# Shaping a minibinder for a Gimesia ASCH domain protein

The target is an ASCH domain-containing protein from Gimesia, possibly a single domain of it.

Target sequence: MTHSWKLPVIGICVTVSADPSVKISKDVRRTFGFRDLQPGALLKAAVRTQGQLGVTIKVIRVVSVRKEALSKMEHNHEYGQQEAAREGYPHLSGKEFVNCFCKKYKVVPSTPVTRIEFTDV

Its site combines strand residues such as V47 and V55, loops carrying V14, L53 and Y89, and helical residues including F97 and K104. A 68-residue minibinder meets it through helices 1 and 3.

Starting binder: SLPEFYRQVLRVARNMIRQAREKGLRDLERQGRRFKAKVERNARRGIPLSDSDLQEFVYLVKQVDMAQ

Backbone model:
Amino acid sequence: MTHSWKLPVIGICVTVSADPSVKISKDVRRTFGFRDLQPGALLKAAVRTQGQLGVTIKVIRVVSVRKEALSKMEHNHEYGQQEAAREGYPHLSGKEFVNCFCKKYKVVPSTPVTRIEFTDV
Amino acid sequence: SLPEFYRQVLRVARNMIRQAREKGLRDLERQGRRFKAKVERNARRGIPLSDSDLQEFVYLVKQVDMAQ
């Protein structure tokens, strides 16, 4: 039995597909850290504002983990748009997503991030 | 516990509303206040948040967080 209070927490990354009025499921998150994360691992998905404690709303399972520069989303328009949609921003181009991400975290597009793909448990 | 869960949801909602106000996001701030009032009502009545309520919560927080 997995005990959810002991799991690592990932913020603002919930994929929720139970409501048919919501067109977009989030199933990818770009973040920092999680260097030893492996496919199959369980994480707590939390909703939070930047720099604040969140509230855990579900447990998710890692499908894949890779390092990737943010700029990859800028260089390939189709890939960037698809990835922005999977991050939960289907209205953003890849370039727009990277710009917002860089402003929020005060980083540059060449910055490598951890790309985590996940599914509901 | 449900009371603790509501306390945490309300804390995050207050933070999101403040953030929306600071960023001048008038529609999102209004939606946030409406959502917070719904949570407060459900908490007093002991009614759990539905899946659609959680979707709305995630949506609002993400939109405010990523807006410039």
């Amino acid at each position: 039995m997995t005990h959810s209070w002991k799991l690592p927490v990932i913020g603002i990354c919930v994929t929720v597909s139970a409501d048919p009025s919501v067109k977009i499921s989030k199933d990818v998150r770009r973040t920092f850290g999680f260097r030893d994360l492996q496919p199959g691992a369980l994480l707590k998905a939390a909703v939070r504002t930047q720099g604040q404690l969140g509230v855990t709303i579900k447990v998710i399972r890692v499908v894949s983990v890779r390092k990737e520069a943010l700029s990859k989303m800028e260089h390939n328009h189709e890939y960037g748009q698809q990835e922005a949609a999977r991050e939960g921003y289907p209205h953003l181009s890849g370039k727009e997503f990277v710009n917002c991400f860089c402003k929020k975290y005060k980083v540059v597009p060449s910055t490598p991030v951890t790309r985590i793909e996940f599914t509901d448990v | 516990s449900l009371p603790e869960f509501y306390r945490q949801v309300l804390r995050v909602a207050r933070n999101m509303i403040r953030q929306a106000r600071e960023k001048g996001l008038r529609d999102l701030e209004r939606q946030g206040r409406r959502f917070k009032a719904k949570v407060e009502r459900n908490a007093r009545r002991g009614i759990p948040l539905s899946d659609s309520d959680l979707q709305e919560f995630v949506y609002l927080v993400k939109q405010v967080d990523m807006a410039q």

All structures and binding effects here are computed, and none is measured. Substitutions are always in the binder, and each variant is compared with the working design, the best so far.

## 1. K62Q and D65P

How do K62Q and D65P affect the binder?

Prediction: It probably binds far worse. In helix 3, K62 lies against target I12, G88 and Y89 and hydrogen-bonds to the E87 backbone, while D65 forms a salt bridge with target K104. The variant cannot be placed reliably. Glutamine shortens the reach, and proline removes a charge and disrupts helices, so either could be responsible.

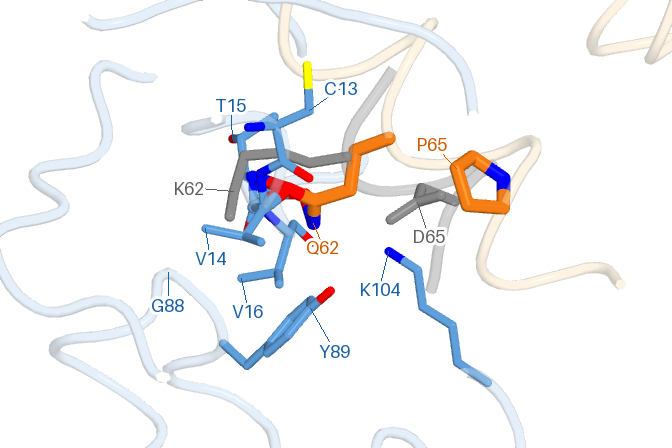
K62Q and D65P near target G88, Y89 and K104, with old side chains gray, new ones orange and target residues blue. Throughout, dashed lines are the polar contacts of just the one model drawn; the text follows the consensus of the predictions, so the two can differ.

## 2. Q55R

What happens to affinity when Q55R is introduced?

Prediction: Affinity rises. Both glutamine and arginine at this helix 3 position rest against target V16. Arginine is longer and positively charged, but the contacts do not explain the gain. Q55R joins the working design.

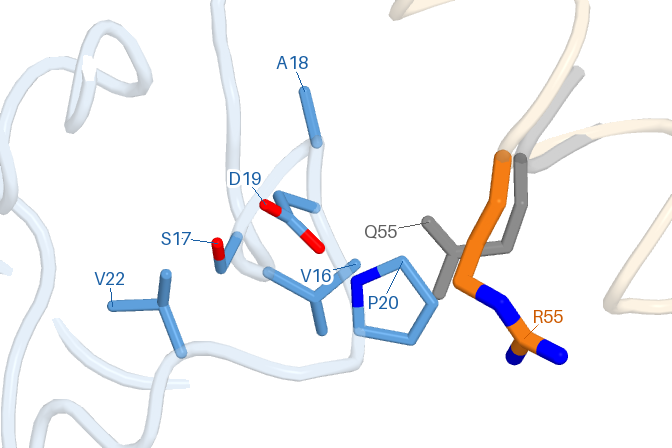
Q55R beside target V16, S17, A18 and D19.

## 3. R11D

Is the R11D variant going to bind worse?

Prediction: Yes, worse. R11 in helix 1 lies along target L53 and hydrogen-bonds to the backbone of L53 and G54. Aspartate only grazes target Q52, and new contacts from binder N15 to Q52 do not compensate. The loop likely suits a long hydrogen-bond donor, and aspartate is a short acceptor.

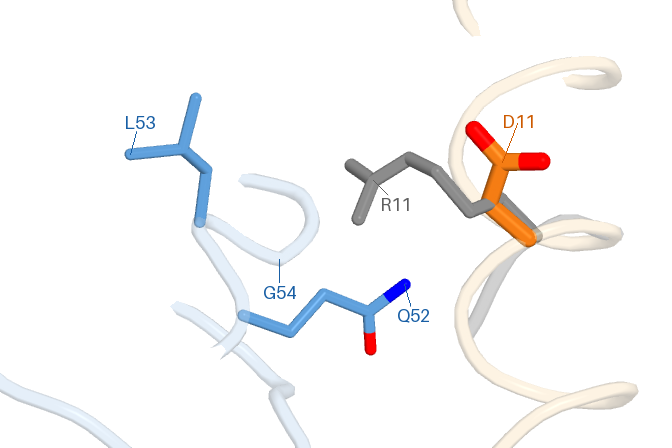
R11D beside target Q52, L53 and G54.

## 4. V12L and M66Y

How does the binder fare with V12L and M66Y?

Prediction: It likely falls far short of the working design. V12 in helix 1 sits against target V47 and G54, and M66 in helix 3 against target Y89, F97 and C100. No trustworthy pose emerges. Both replacements are bulkier, so crowding at either spot is plausible.

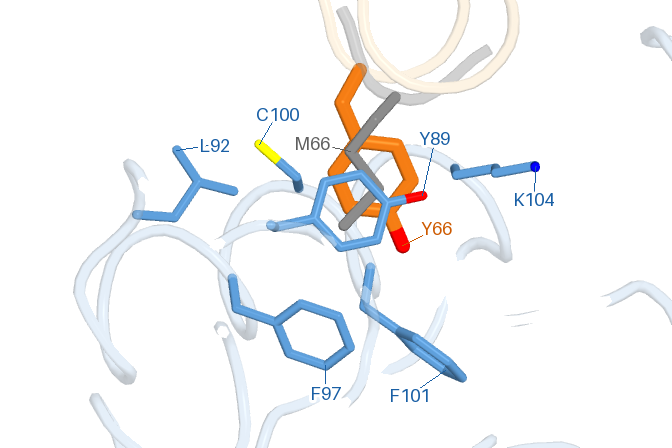
M66Y among target Y89, F97, C100 and F101.

## 5. R11F and Q63I

What do R11F and Q63I do to affinity?

Prediction: Affinity falls sharply. Phenylalanine cannot make R11's hydrogen bonds to the target's L53 and G54 backbone. Q63 in helix 3 only brushes target G88, Y89 and H91, and isoleucine makes it nonpolar. The pose becomes uncertain. Losing arginine fits variant 3, though Q63I may contribute.

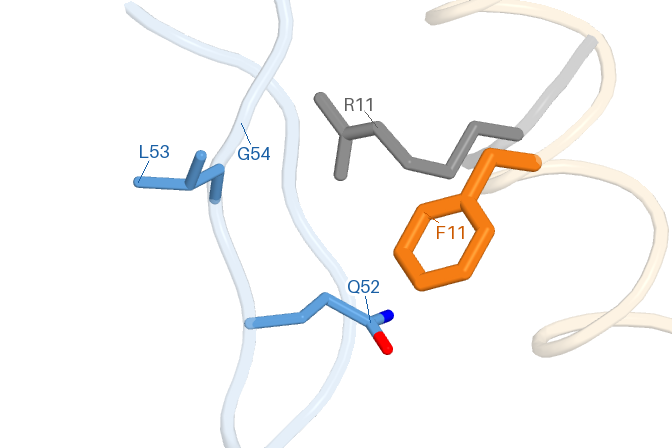
R11F beside target Q52, L53 and G54.

## 6. V12A and K62L

Will the V12A, K62L variant bind worse?

Prediction: Yes, far worse. Alanine offers less surface than V12 to target V47 and G54. Leucine cannot reproduce K62's hydrogen bonds to target Y89 and the E87 backbone. With no dependable pose, the loss cannot be assigned to either substitution.

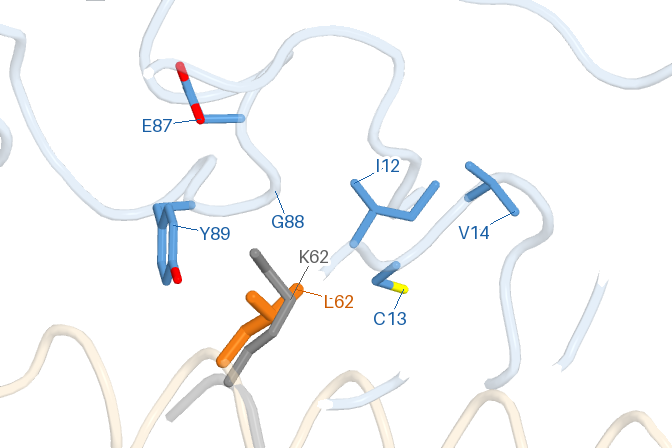
K62L near target I12, E87, G88 and Y89.

## 7. V9F and V58W

How does a binder with V9F and V58W compare?

Prediction: It probably underperforms. Binder V9 in helix 1 rests on target V55, and V58 in helix 3 lightly touches target C13, V14, V47 and I57. The variant adopts a different pose, with F9 skimming target V9 and I10 and W58 lying against target G11 and F34. The large rings may not fit the original arrangement.

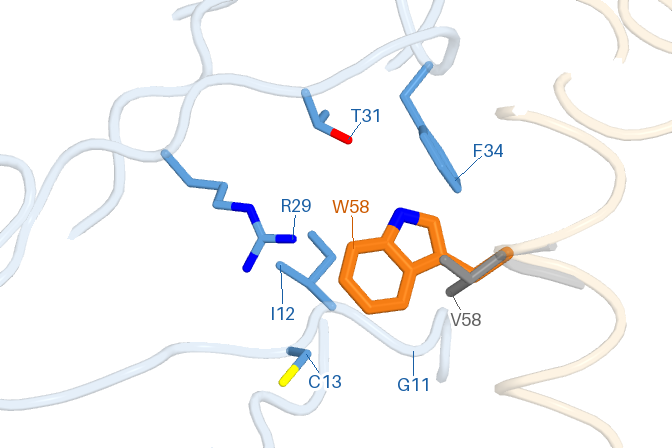
V58W near target G11, I12 and F34, with the old binder laid onto the new pose.

## 8. V61T and D65F

How does affinity respond to V61T and D65F?

Prediction: It drops steeply. In helix 3, V61 meets target V47 and D65 pairs with target K104. Threonine brings a hydroxyl to a nonpolar contact, and phenylalanine cannot form a salt bridge. Either could explain why no reliable complex emerges.

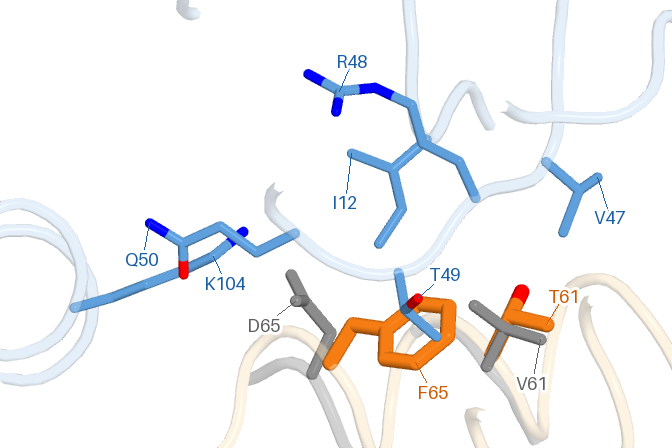
D65F and V61T near target V47, T49 and K104, with the variant laid onto the earlier design's pose.

## 9. Q8E and Q19L

Do Q8E and Q19L weaken binding?

Prediction: No, they strengthen it. In helix 1, E8 keeps glutamine's contact with target V55, while L19 settles against target T49, which Q19 only grazed. Binder N15 shifts from target T49 to Q52, binder V12 gains target V55, and binder V61 gains target R48. Leucine's nonpolar contact may help, but neither substitution is tested alone. Both join the working design.

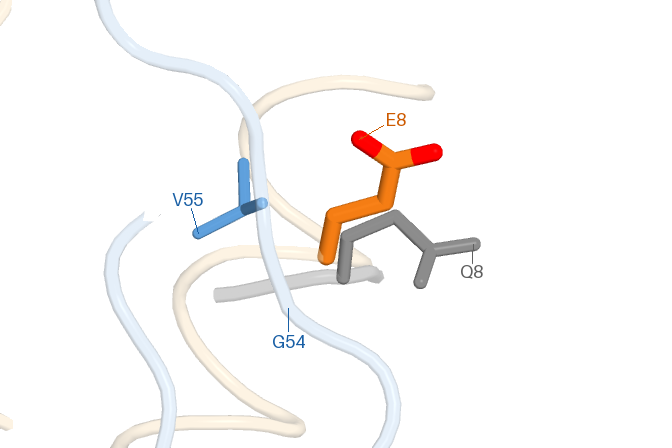
Q8E beside target G54 and V55.

## 10. R11L and R55N

How do R11L and R55N affect the binder?

Prediction: It probably does far worse. L11 loses the hydrogen bonds to target L53 and G54 and just brushes Q52. R55 has no lasting target contact in the current model, whereas N55 touches target V16 and hydrogen-bonds to its backbone. Binder V12 also loses target V47, and binder D65 loses its contact with target T49. The result again points toward R11, although R55N may share the cost.

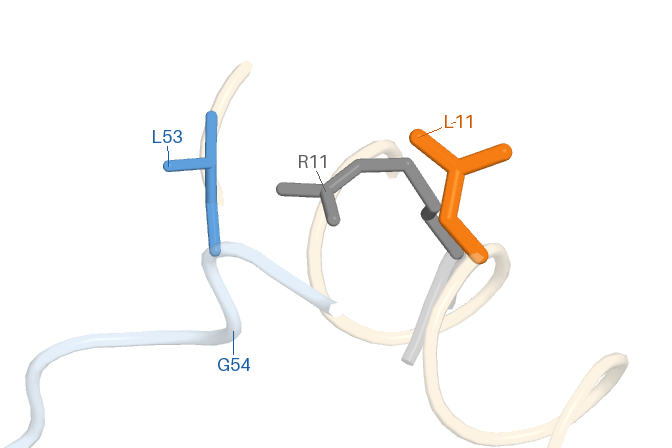
R11L beside target L53 and G54.

## 11. M16L and Q63L

What happens to affinity with M16L and Q63L?

Prediction: Affinity falls a long way. M16 in helix 1 is at the fringe of target T49, and Q63 now hydrogen-bonds to the target's G88 backbone. The variant has no credible pose. Leucine cannot supply that bond, but its branched shape at position 16 might also disturb the binder's own packing.

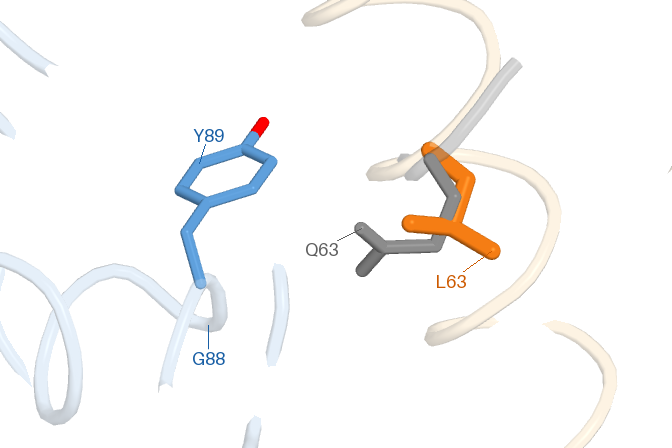
Q63L near target G88 and Y89, with the variant laid onto the earlier design's pose.

## 12. V61I and D65E

Is the V61I, D65E variant going to bind worse?

Prediction: Yes, much worse. V61 fits against target V47 and R48. D65 touches target T49, hydrogen-bonds to the Q50 backbone and pairs with K104. Each substitution preserves the chemistry and adds just one carbon, yet the pose becomes unreliable. This suggests a tight limit on size at one or both positions.

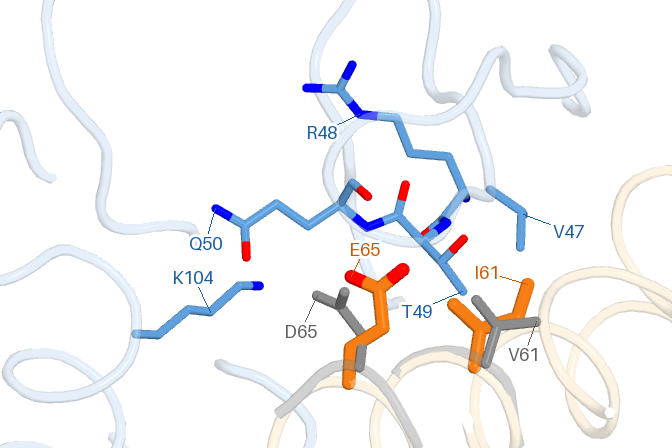
D65E and V61I near target V47, Q50 and K104, with the variant laid onto the earlier design's pose.

## 13. V58W and D65L

How does the binder fare with V58W and D65L?

Prediction: It likely trails the working design by far. Tryptophan adds bulk where V58 lightly touches target residues including V14, V47 and I57. Leucine forfeits D65's polar bonds to target Q50 and K104. The variant cannot be placed with confidence, and either change could be the cause.

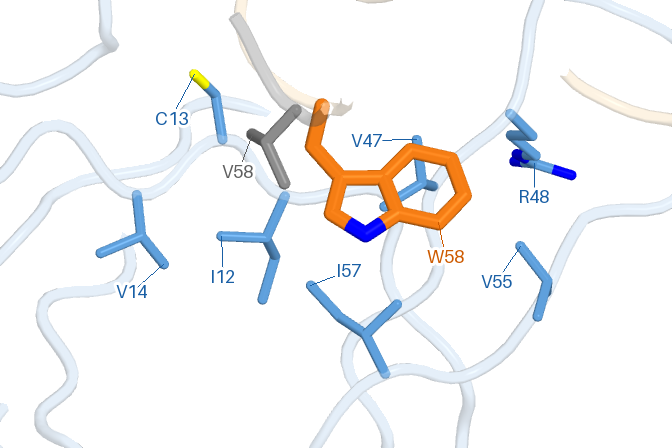
V58W near target V14, V47 and I57, with the variant laid onto the earlier design's pose.

## 14. R55P and Q63E

What do R55P and Q63E do to affinity?

Prediction: Affinity falls. P55 gains a contact with target V16 that R55 lacks, but E63 loses the hydrogen bond to the target's G88 backbone. Binder K62 takes up a bond there, moving away from like-charged target R29 and losing its bond to target Y89. Glutamate's lack of a donor may matter, as may proline's strain on the helix.

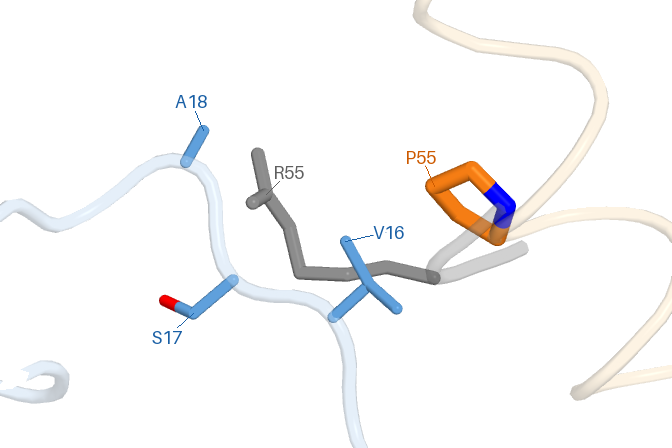
R55P beside target V16, S17 and A18.

## 15. E22R and N42Y

Will the E22R, N42Y variant bind worse?

Prediction: No, better. Neither position 22 in helix 1 nor position 42 in helix 2 keeps contact with the target, before or after. Contacts therefore do not explain the gain, which might reflect the binder's overall charge or stability. Both substitutions join the working design.

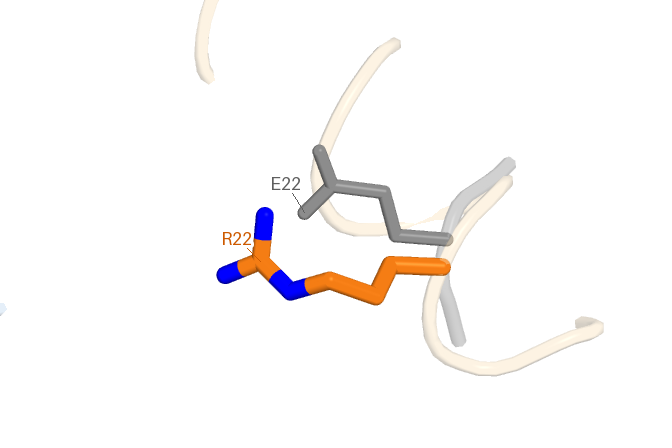
E22R, with no target residue close enough to draw.

## 16. Y6A and V58T

How do Y6A and V58T affect the binder?

Prediction: It probably binds far worse. Y6 in helix 1 has no persistent target contact, while V58 rests on target V14. No dependable pose is found. Threonine makes a nonpolar contact more polar, and removing the tyrosine ring could affect the binder's fold.

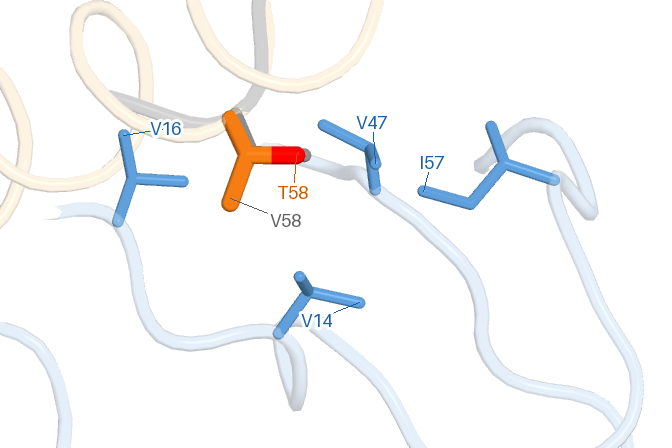
V58T near target V14, V47 and I57, with the variant laid onto the earlier design's pose.

## 17. Y6A

What happens to affinity with Y6A alone?

Prediction: Affinity holds about steady. Neither tyrosine nor alanine engages the target, and the working design stays unchanged. This suggests that V58T drives the loss in variant 16, alone or in combination with Y6A.

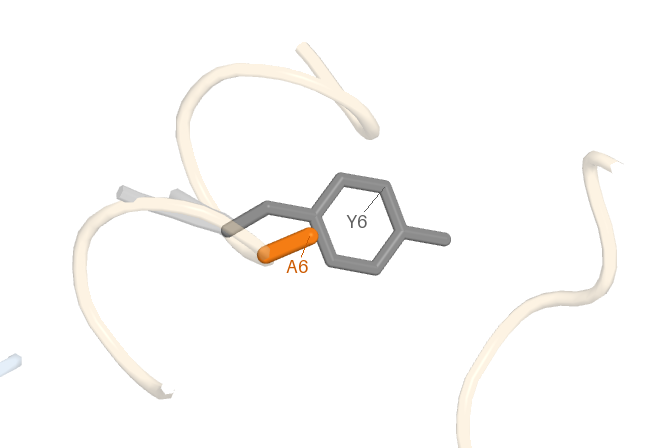
Y6A, with no target residue close enough to draw.

## What this target wants

The best design is variant 15, carrying Q8E, Q19L, E22R, N42Y and Q55R. It is predicted to bind far better than the start, with a confidently modelled interface.

Final binder: SLPEFYREVLRVARNMIRLARRKGLRDLERQGRRFKAKVERYARRGIPLSDSDLREFVYLVKQVDMAQ

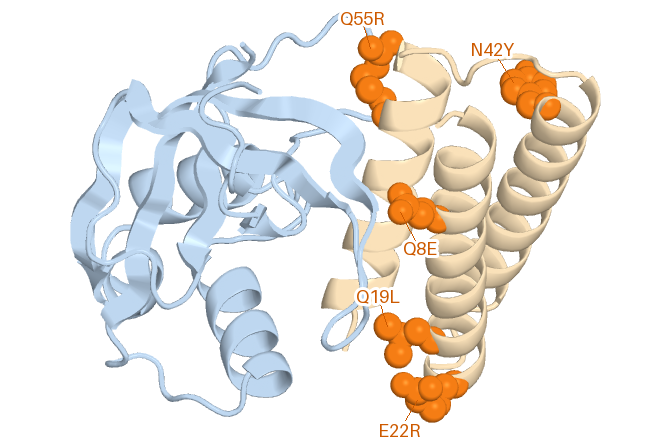
The final complex, with the target pale blue, the binder pale orange and side chains that differ from the start as orange spheres.

The predictions favor a closely fitted nonpolar center. Binder F5, V9, V12, F57 and V61 together cover target V47 and V55, binder V58 meets target V14, and binder M66 lies against target Y89, F97, C100 and F101. At the edges, binder L19 meets target T49, and E8 meets target V55.

They also favor polar side chains of particular reach. Binder R11 donates hydrogen bonds to the target's L53 and G54 backbone, K62 to the I12 and E87 backbone, and Q63 bonds to target G88 and H91. The short, acidic D65 links target Q50 and K104.

Changes to avoid, as modelled, are replacing these polar residues, resizing the interface valines or making them polar, enlarging M66, and putting proline in helix 3. Most of these warnings come from paired substitutions, so individual blame is uncertain, and R11 has the most direct support. Position 6 tolerates alanine, and the predicted gains at position 55 and from the 22 and 42 pair show that improvement need not come with a new contact.